Sequence changes in a minibinder against isopentenyl-diphosphate delta-isomerase

The starting design is a 78-residue minibinder that lays its second strand alongside a strand of the target, isopentenyl-diphosphate delta-isomerase, with helices and an end loop extending the interface. All structures and binding outcomes here are computed predictions, and none comes from an assay.

Target sequence: MEKVILVDERDNIVGTMEKLEAHKKGLLHRAFSILLFNSKGELLLQKRAASKYHSAGLWTNACCSHPLPEESMEHATRRKLLQEMGIDLQPEYAYKFIYKARLDNDLTEHELDHVFTAVFDGTPVINTDEVEAWKYIDIASLKQDIADNPDHYTFWFKLILDHPELALLPV

Starting binder sequence: GYFIVTDEEFIEIIRLFLKSKGLPPEEMSVVDWWEYLSDQENFREFEDFARKYLIENGELDPDDDSKFVFVLNEEYLN

This is the structural model for those sequences.
């Protein structure tokens, strides 16, 4: 069973726990989100597979997941981006934030989410066990579509897009 | 869907909630807030309090059954 790293608000490790149990107890754990832009400034999105534990079938950033116990954020981000999207690159850390939300299935998500970014101009090779579809979309069109169809997108993706630090990124 | 409550608004609501529970929010840190909410009954009560607050302030439609996401950005994690 996959374990996650439990942390305090300052990202100090306080333990490990099975992923499902951490979500049942609503415990704060280390997580990451990866944003990929192409050279045109368009954002690469994934559509979460229908089989995903929560938020299935919703559009979101290129990749989001958890480091394993004793795994660095750098290793984890590269590993999951390759596993889910077939993209082998090292994204760079941008910022972090905490959120807590009750999910539809009696789970509670409580994450210290670390946002990473990189430039990628290629075509992903999606792992259909994890990812149903992908697309590039310009930021203005994306924000409009979120406004018109908020239920099509993960809530954390909307949080990430509204963060002021995103305006300072090099795209 | 989700209604997003961030930073200063989250801080205002949680301070009012803690005060309503007889706790001293001026003496509590962000760590203490998240620890109190780690108890799932306390979290449920906070969610109910937040809903009432947002409706009374005209920020949430009484018929809106959205769940909440509560957010603190890095500059508020002292």
């Amino acid at each position: 069973m996959e374990k996650v790293i439990l942390v305090d608000e300052r990202d100090n490790i306080v333990g490990t726990m099975e992923k499902l149990e951490a979500h049942k107890k609503g415990l704060l754990h280390r997580a990451f989100s990866i944003l990929l832009f192409n050279s045109k400034g368009e954002l690469l999105l994934q559509k979460r597979a229908a089989s995903k534990y929560h938020s299935a079938g919703l559009w979101t950033n290129a990749c989001c997941s958890h480091p394993l116990p004793e795994e660095s954020m750098e290793h984890a981000t590269r590993r999951k981006l390759l596993q889910e999207m077939g993209i082998d690159l090292q994204p760079e850390y941008a910022y972090k934030f905490i959120y807590k939300a009750r999910l539809d299935n009696d789970l509670t998500e409580h994450e210290l989410d670390h946002v990473f970014t990189a430039v990628f101009d290629g075509t992903p090779v999606i792992n259909t066990d994890e990812v149903e579809a992908w697309k590039y979309i310009d930021i203005a069109s994306l924000k409009q579509d979120i406004a018109d169809n908020p239920d099509h997108y993960t809530f954390w993706f909307k949080l990430i897009l509204d963060h002021p630090e995103l305006a300072l990124l090099p795209v | 869907g989700y209604f997003i409550v961030t930073d200063e608004e989250f801080i205002e609501i949680i301070r009012l909630f803690l005060k309503s529970k007889g706790l001293p929010p001026e003496e509590m840190s962000v760590v203490d807030w998240w620890e109190y909410l780690s108890d799932q009954e306390n979290f449920r009560e906070f969610e109910d309090f937040a809903r009432k607050y947002l409706i009374e302030n005209g920020e949430l439609d009484p018929d809106d059954d959205s769940k909440f996401v509560f957010v603190l950005n890095e500059e508020y994690l002292n």

Binder F70 and L72 form backbone hydrogen bonds with target K100 and I98. Binder Y2, I4, V69 and V71 cover a nonpolar patch around target A101, F155 and L159. From the helices, W34 lies against target I98, K100 and H110, while F43 and E47 meet target R102. Each design is compared with the parent sequence, meaning the best so far, and all changes are in the binder.

All told, the Y2->E/L37->I/F70->L variant is predicted to bind the target far more weakly. Y2 touches target A101 and F155 and hydrogen-bonds to the R102 backbone. Glutamate keeps only F155 of these and pairs with target K158, but sits near the acidic D151. I37 loses a backbone bond to target K100, whereas L70 retains one. A charge on the nonpolar patch may contribute to the loss.

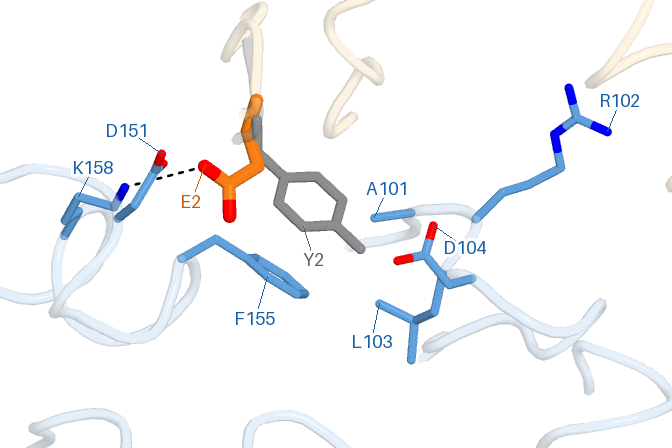
Y2->E near target A101, D151, F155 and K158, with the old side chain gray, the new one orange and target residues blue. Throughout, dashed lines are the polar contacts of just the one model drawn; the text follows the consensus of the predictions, so the two can differ.

Q40->N/R44->Y is predicted to render the binder more potent at binding the target. Position 40 trades a hydrogen bond with target T108 for one with the K24 backbone. R44 holds a positive charge near target R102, whereas tyrosine rests against that arginine, plausibly replacing repulsion with packing. This design becomes the parent sequence.

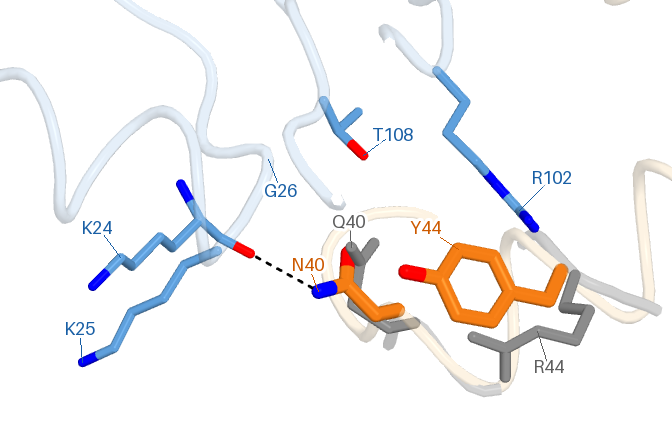
Q40->N/R44->Y with target K24, R102 and T108.

The Y2->F/L37->I/V69->A variant's modelled engagement with the target likely intensifies. F2 gives up the hydrogen bond to target R102 but adds L103 to its contacts with A101 and F155, consistent with a good fit for a compact nonpolar ring. The smaller A69 retains target F155 while leaving Y99 and A101. I37 loses its backbone bond to target K100, and binder S38 gains one. All three changes are carried forward.

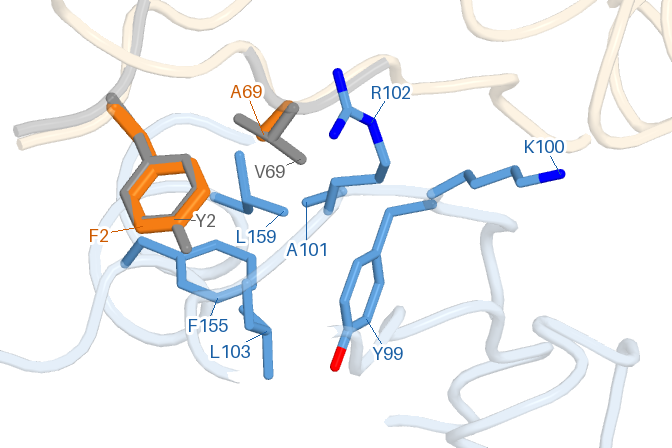
Y2->F/V69->A with target Y99, A101, L103 and F155.

The V31->H/F70->E variant is expected to bind far more weakly. In the parent sequence, V31 touches target E9 and F70 pairs with target K100. The variant cannot be placed reliably, so its contacts are unknown; glutamate may support the pairing strand poorly.

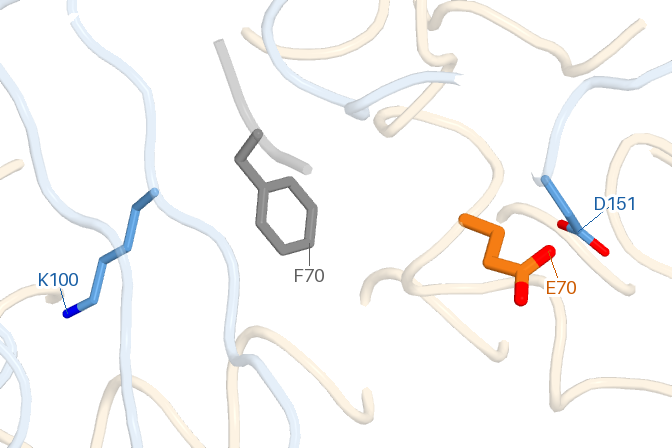
F70->E, overlaid on the parent's pose, with target K100 and D151.

F68->Y/E74->Y renders the binder much less potent in the predictions. Either ring at position 68 only grazes the target. Y74 keeps the contact with target K96 and reaches L112 and R10, hydrogen-bonding to the latter's backbone, while binder F43 loses target R102. The added contacts leave so large a decline unexplained.

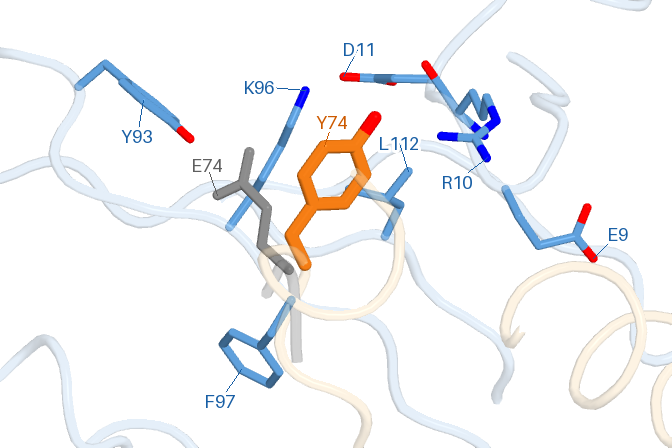
E74->Y with target R10, K96 and L112.

The F2->W/N73->A/E74->L variant's computed engagement likely fades sharply. W2 meets the same target residues as F2, and L74 touches target I98 as well as K96. A73, however, loses the hydrogen bond to target H163, and binder K67 leaves target L103. The missing polar groups or the larger ring could be responsible.

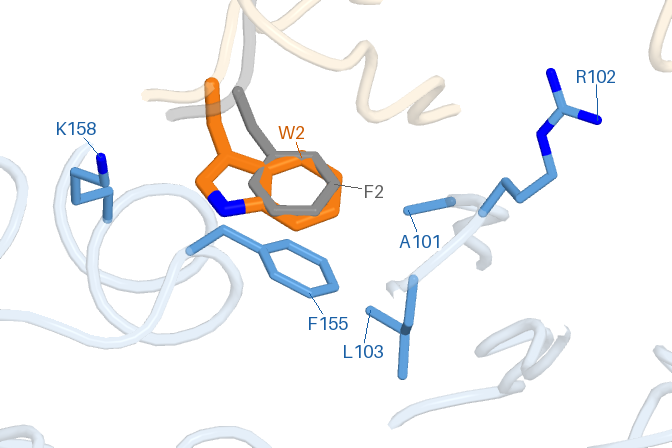
F2->W with target A101, L103 and F155.

Overall, the I37->L/Y44->R/F68->L variant is predicted to bind far more weakly. L37 regains its backbone bond to target K100 as binder S38 loses its own, and position 68 remains peripheral. R44 again brings like charge near target R102, which binder F43 no longer touches. Poorer packing around that arginine is one possible cause.

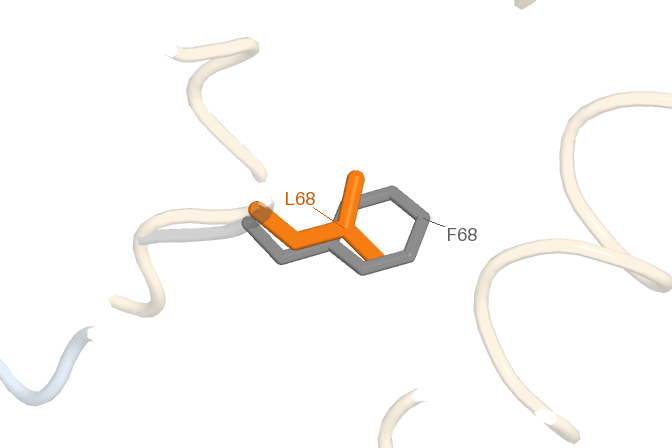
F68->L, with no target residue near enough to be drawn.

E35->D/N78->H is expected to make the binder less potent. The shorter D35 stays close to the negative charge of target E9 but no longer rests against it, and H78 loses a marginal contact with target R10. A new hydrogen bond from binder Y44 to target R102 apparently does not compensate.

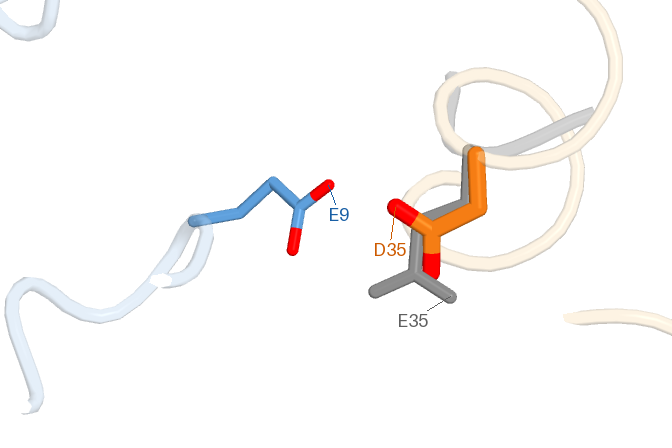
E35->D beside target E9.

The V31->E/W34->Y variant's predicted engagement likely fades. E31 forms a salt bridge with target R10 but replaces valine's contact with target E9 by a nearby like charge. Y34 keeps target E9 and H110 while losing I98, Y99 and K100, suggesting that the smaller ring cannot span the surface tryptophan covers.

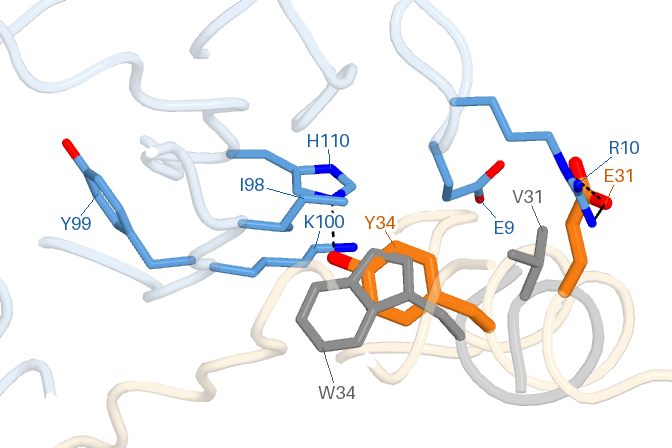
V31->E/W34->Y with target E9, R10, I98, K100 and H110.

All told, the F2->L/V31->D/L72->I variant binds far more weakly in the model. L2 keeps target F155 and reaches K158 but leaves A101 and L103. D31 pairs with target R10 beside the like charge of E9, and I72 preserves the contacts with target I98. Binder W34 also loses target Y99, K100 and its hydrogen bond to H110, so the decline may involve both aromatic sites.

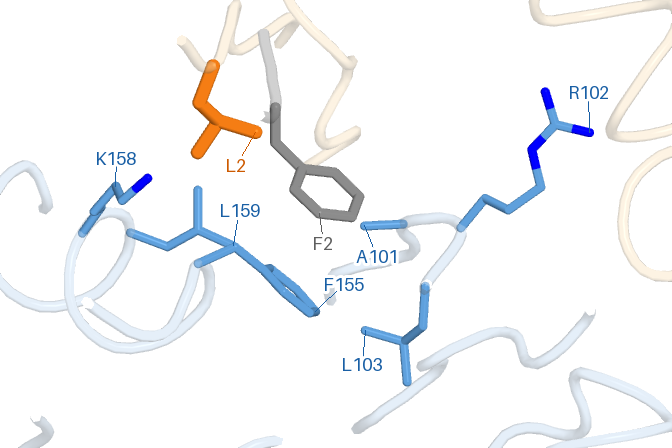
F2->L with target A101, L103, F155 and K158.

W34->Y/F43->Q is predicted to render the binder much less potent. Y34 touches only target I98 and H110, without the hydrogen bond. Q43 exchanges packing against target K100 and R102 for a hydrogen bond to T108. Both changes remove ring surface that probably suits the long carbon chains of these basic residues.

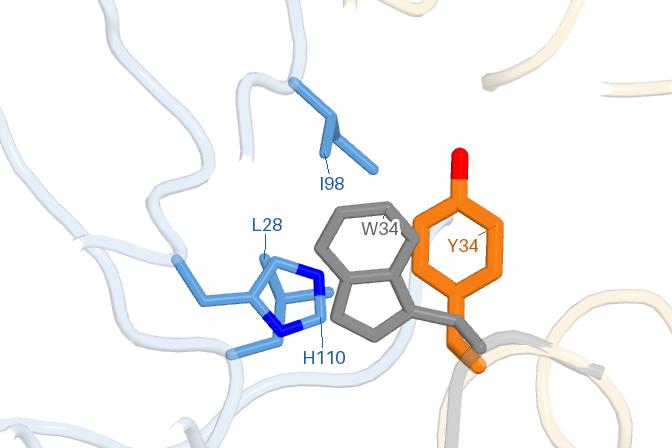
W34->Y near target I98 and H110, with the old binder overlaid on the new pose.

The I4->V/N40->R/F70->Y variant's modelled engagement likely falls steeply. In the parent sequence, I4 contacts target L159, N40 brushes target K25 and F70 pairs with target K100. No dependable arrangement emerges for the variant, so contacts cannot identify the cause.

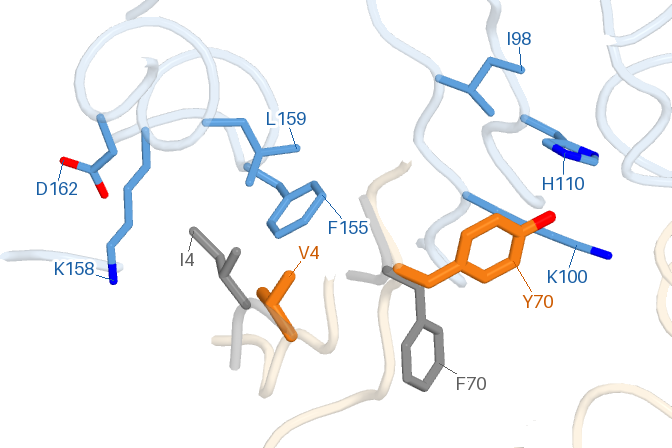
I4->V/F70->Y with target I98, K100, F155 and L159.

On balance, the Y44->R/E74->D variant is predicted to bind about as well as the parent sequence, which is retained. R44 replaces packing against target R102 with a like charge, while D74 keeps target K96 and adds a backbone hydrogen bond to it. The effects may cancel, or both may be small.

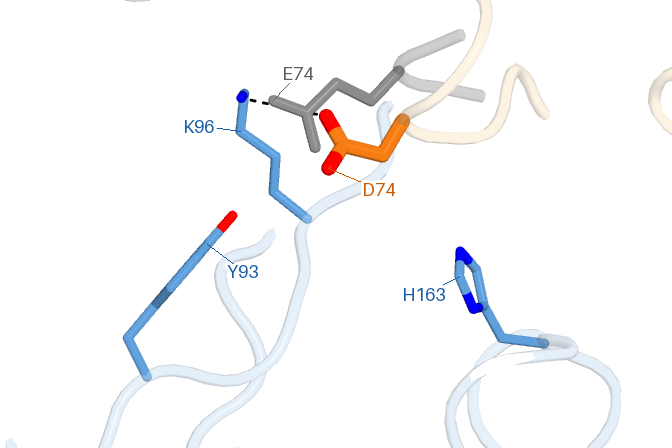
E74->D with target Y93, K96 and H163.

W34->Q/Y44->Q leaves the binder with much lower computed potency. Q34 retains only target E9, losing I98, Y99, K100 and H110, and Q44 scarcely reaches target R102. Flexible amides appear to be poor substitutes for the two rings, although their separate costs are unresolved.

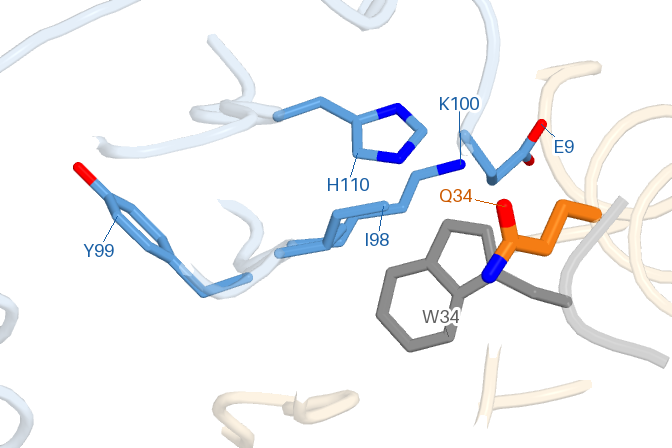
W34->Q with target E9, I98, Y99, K100 and H110.

The V31->Y/F43->Q variant's predicted engagement likely weakens. Y31 touches target R10 in addition to E9. Q43 hydrogen-bonds to target K100 but lacks phenylalanine's packing against K100 and R102, a loss that may outweigh the gains.

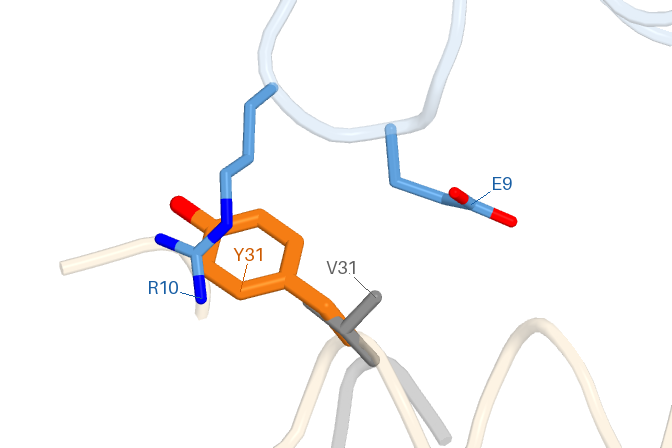
V31->Y with target E9 and R10.

The E35->N/Y44->F variant is expected to bind more weakly. N35 removes the like charge near target E9 but also most of the contact, while F44 still lies against target R102. Either that lost contact or the missing tyrosine hydroxyl could matter.

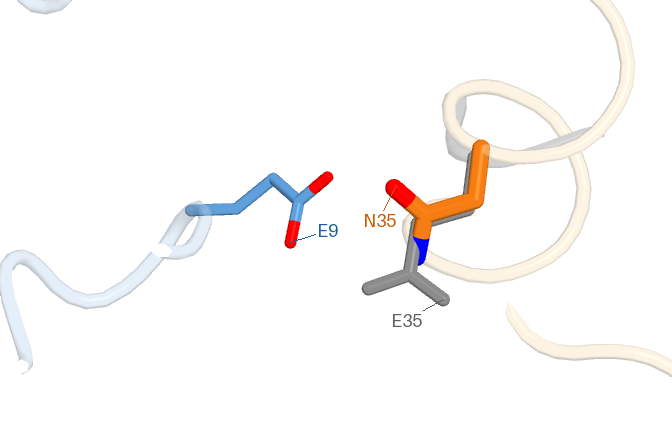
E35->N beside target E9.

F70->N/L77->M is predicted to render the binder far less potent. In the parent sequence, F70 pairs with target K100, and L77 rests against target I98 while its backbone bonds to target R10. The variant's position on the target is too uncertain to assign contacts. Asparagine tends to form strands poorly and may unsettle the pairing.

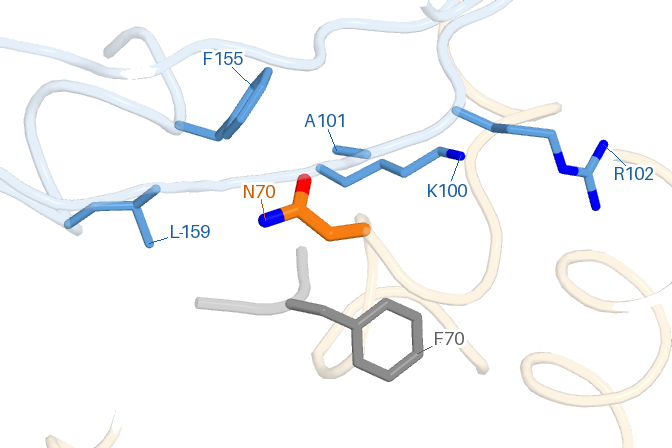
F70->N, overlaid on the parent's pose, with target K100, A101, R102 and F155.

The V30->P/D61->K variant's computed engagement likely intensifies. Neither position touches the target steadily in the parent sequence or the variant, so the effect is probably indirect, perhaps through helix geometry or overall charge. Binder D32 gains a salt bridge with target R10, and binder S38 and N40 gain hydrogen bonds to target E9 and K100, although W34 loses packing against target H110. Both changes are kept.

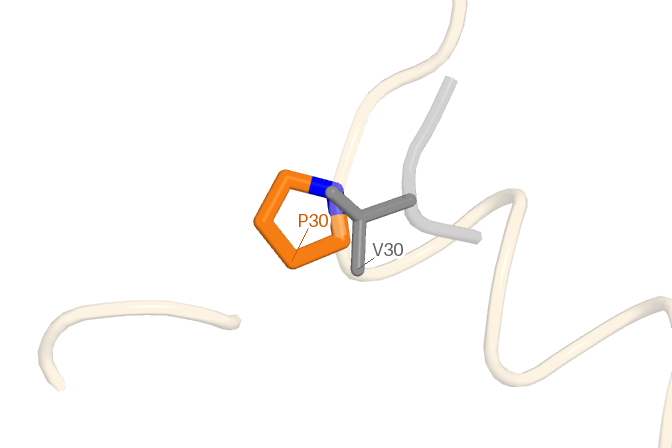
V30->P, with no target residue close enough to appear.

The best design overall carries Y2->F/V30->P/L37->I/Q40->N/R44->Y/D61->K/V69->A. Its interface is modelled with confidence, and it is predicted to bind far better than the starting design.

Final binder sequence: GFFIVTDEEFIEIIRLFLKSKGLPPEEMSPVDWWEYISDNENFYEFEDFARKYLIENGELKPDDDSKFAFVLNEEYLN

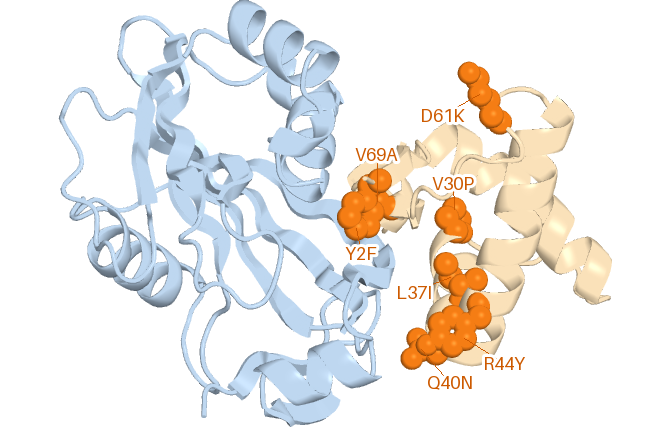
The final complex, with the target pale blue, the binder pale orange and the side chains that differ from the start as orange spheres.

The predictions favor a binder strand paired with target I98 and K100 through L72 and F70, flanked by aromatic and nonpolar side chains. On one side, F2 covers target A101, L103 and F155, with I4, A69 and V71 completing the patch around target F155 and L159. On the other, the broad ring of W34 spans target I98 to K100, while F43, Y44 and the acidic E47 surround target R102. The edges suit polar residues: binder D32, E35 and S38 near target E9 and R10, N40 at target K100, K67 at target D104, and an acid at position 74 beside target K96.

Because every design combines changes, these preferences remain inferences. The predictions argue against replacing F70, even though its contact is through the backbone, and against shrinking W34 or putting glutamine at position 43. They also disfavor designs with glutamate, leucine or tryptophan at position 2, an acid at position 31, a shorter side chain at position 35, or a bulky uncharged one at position 74.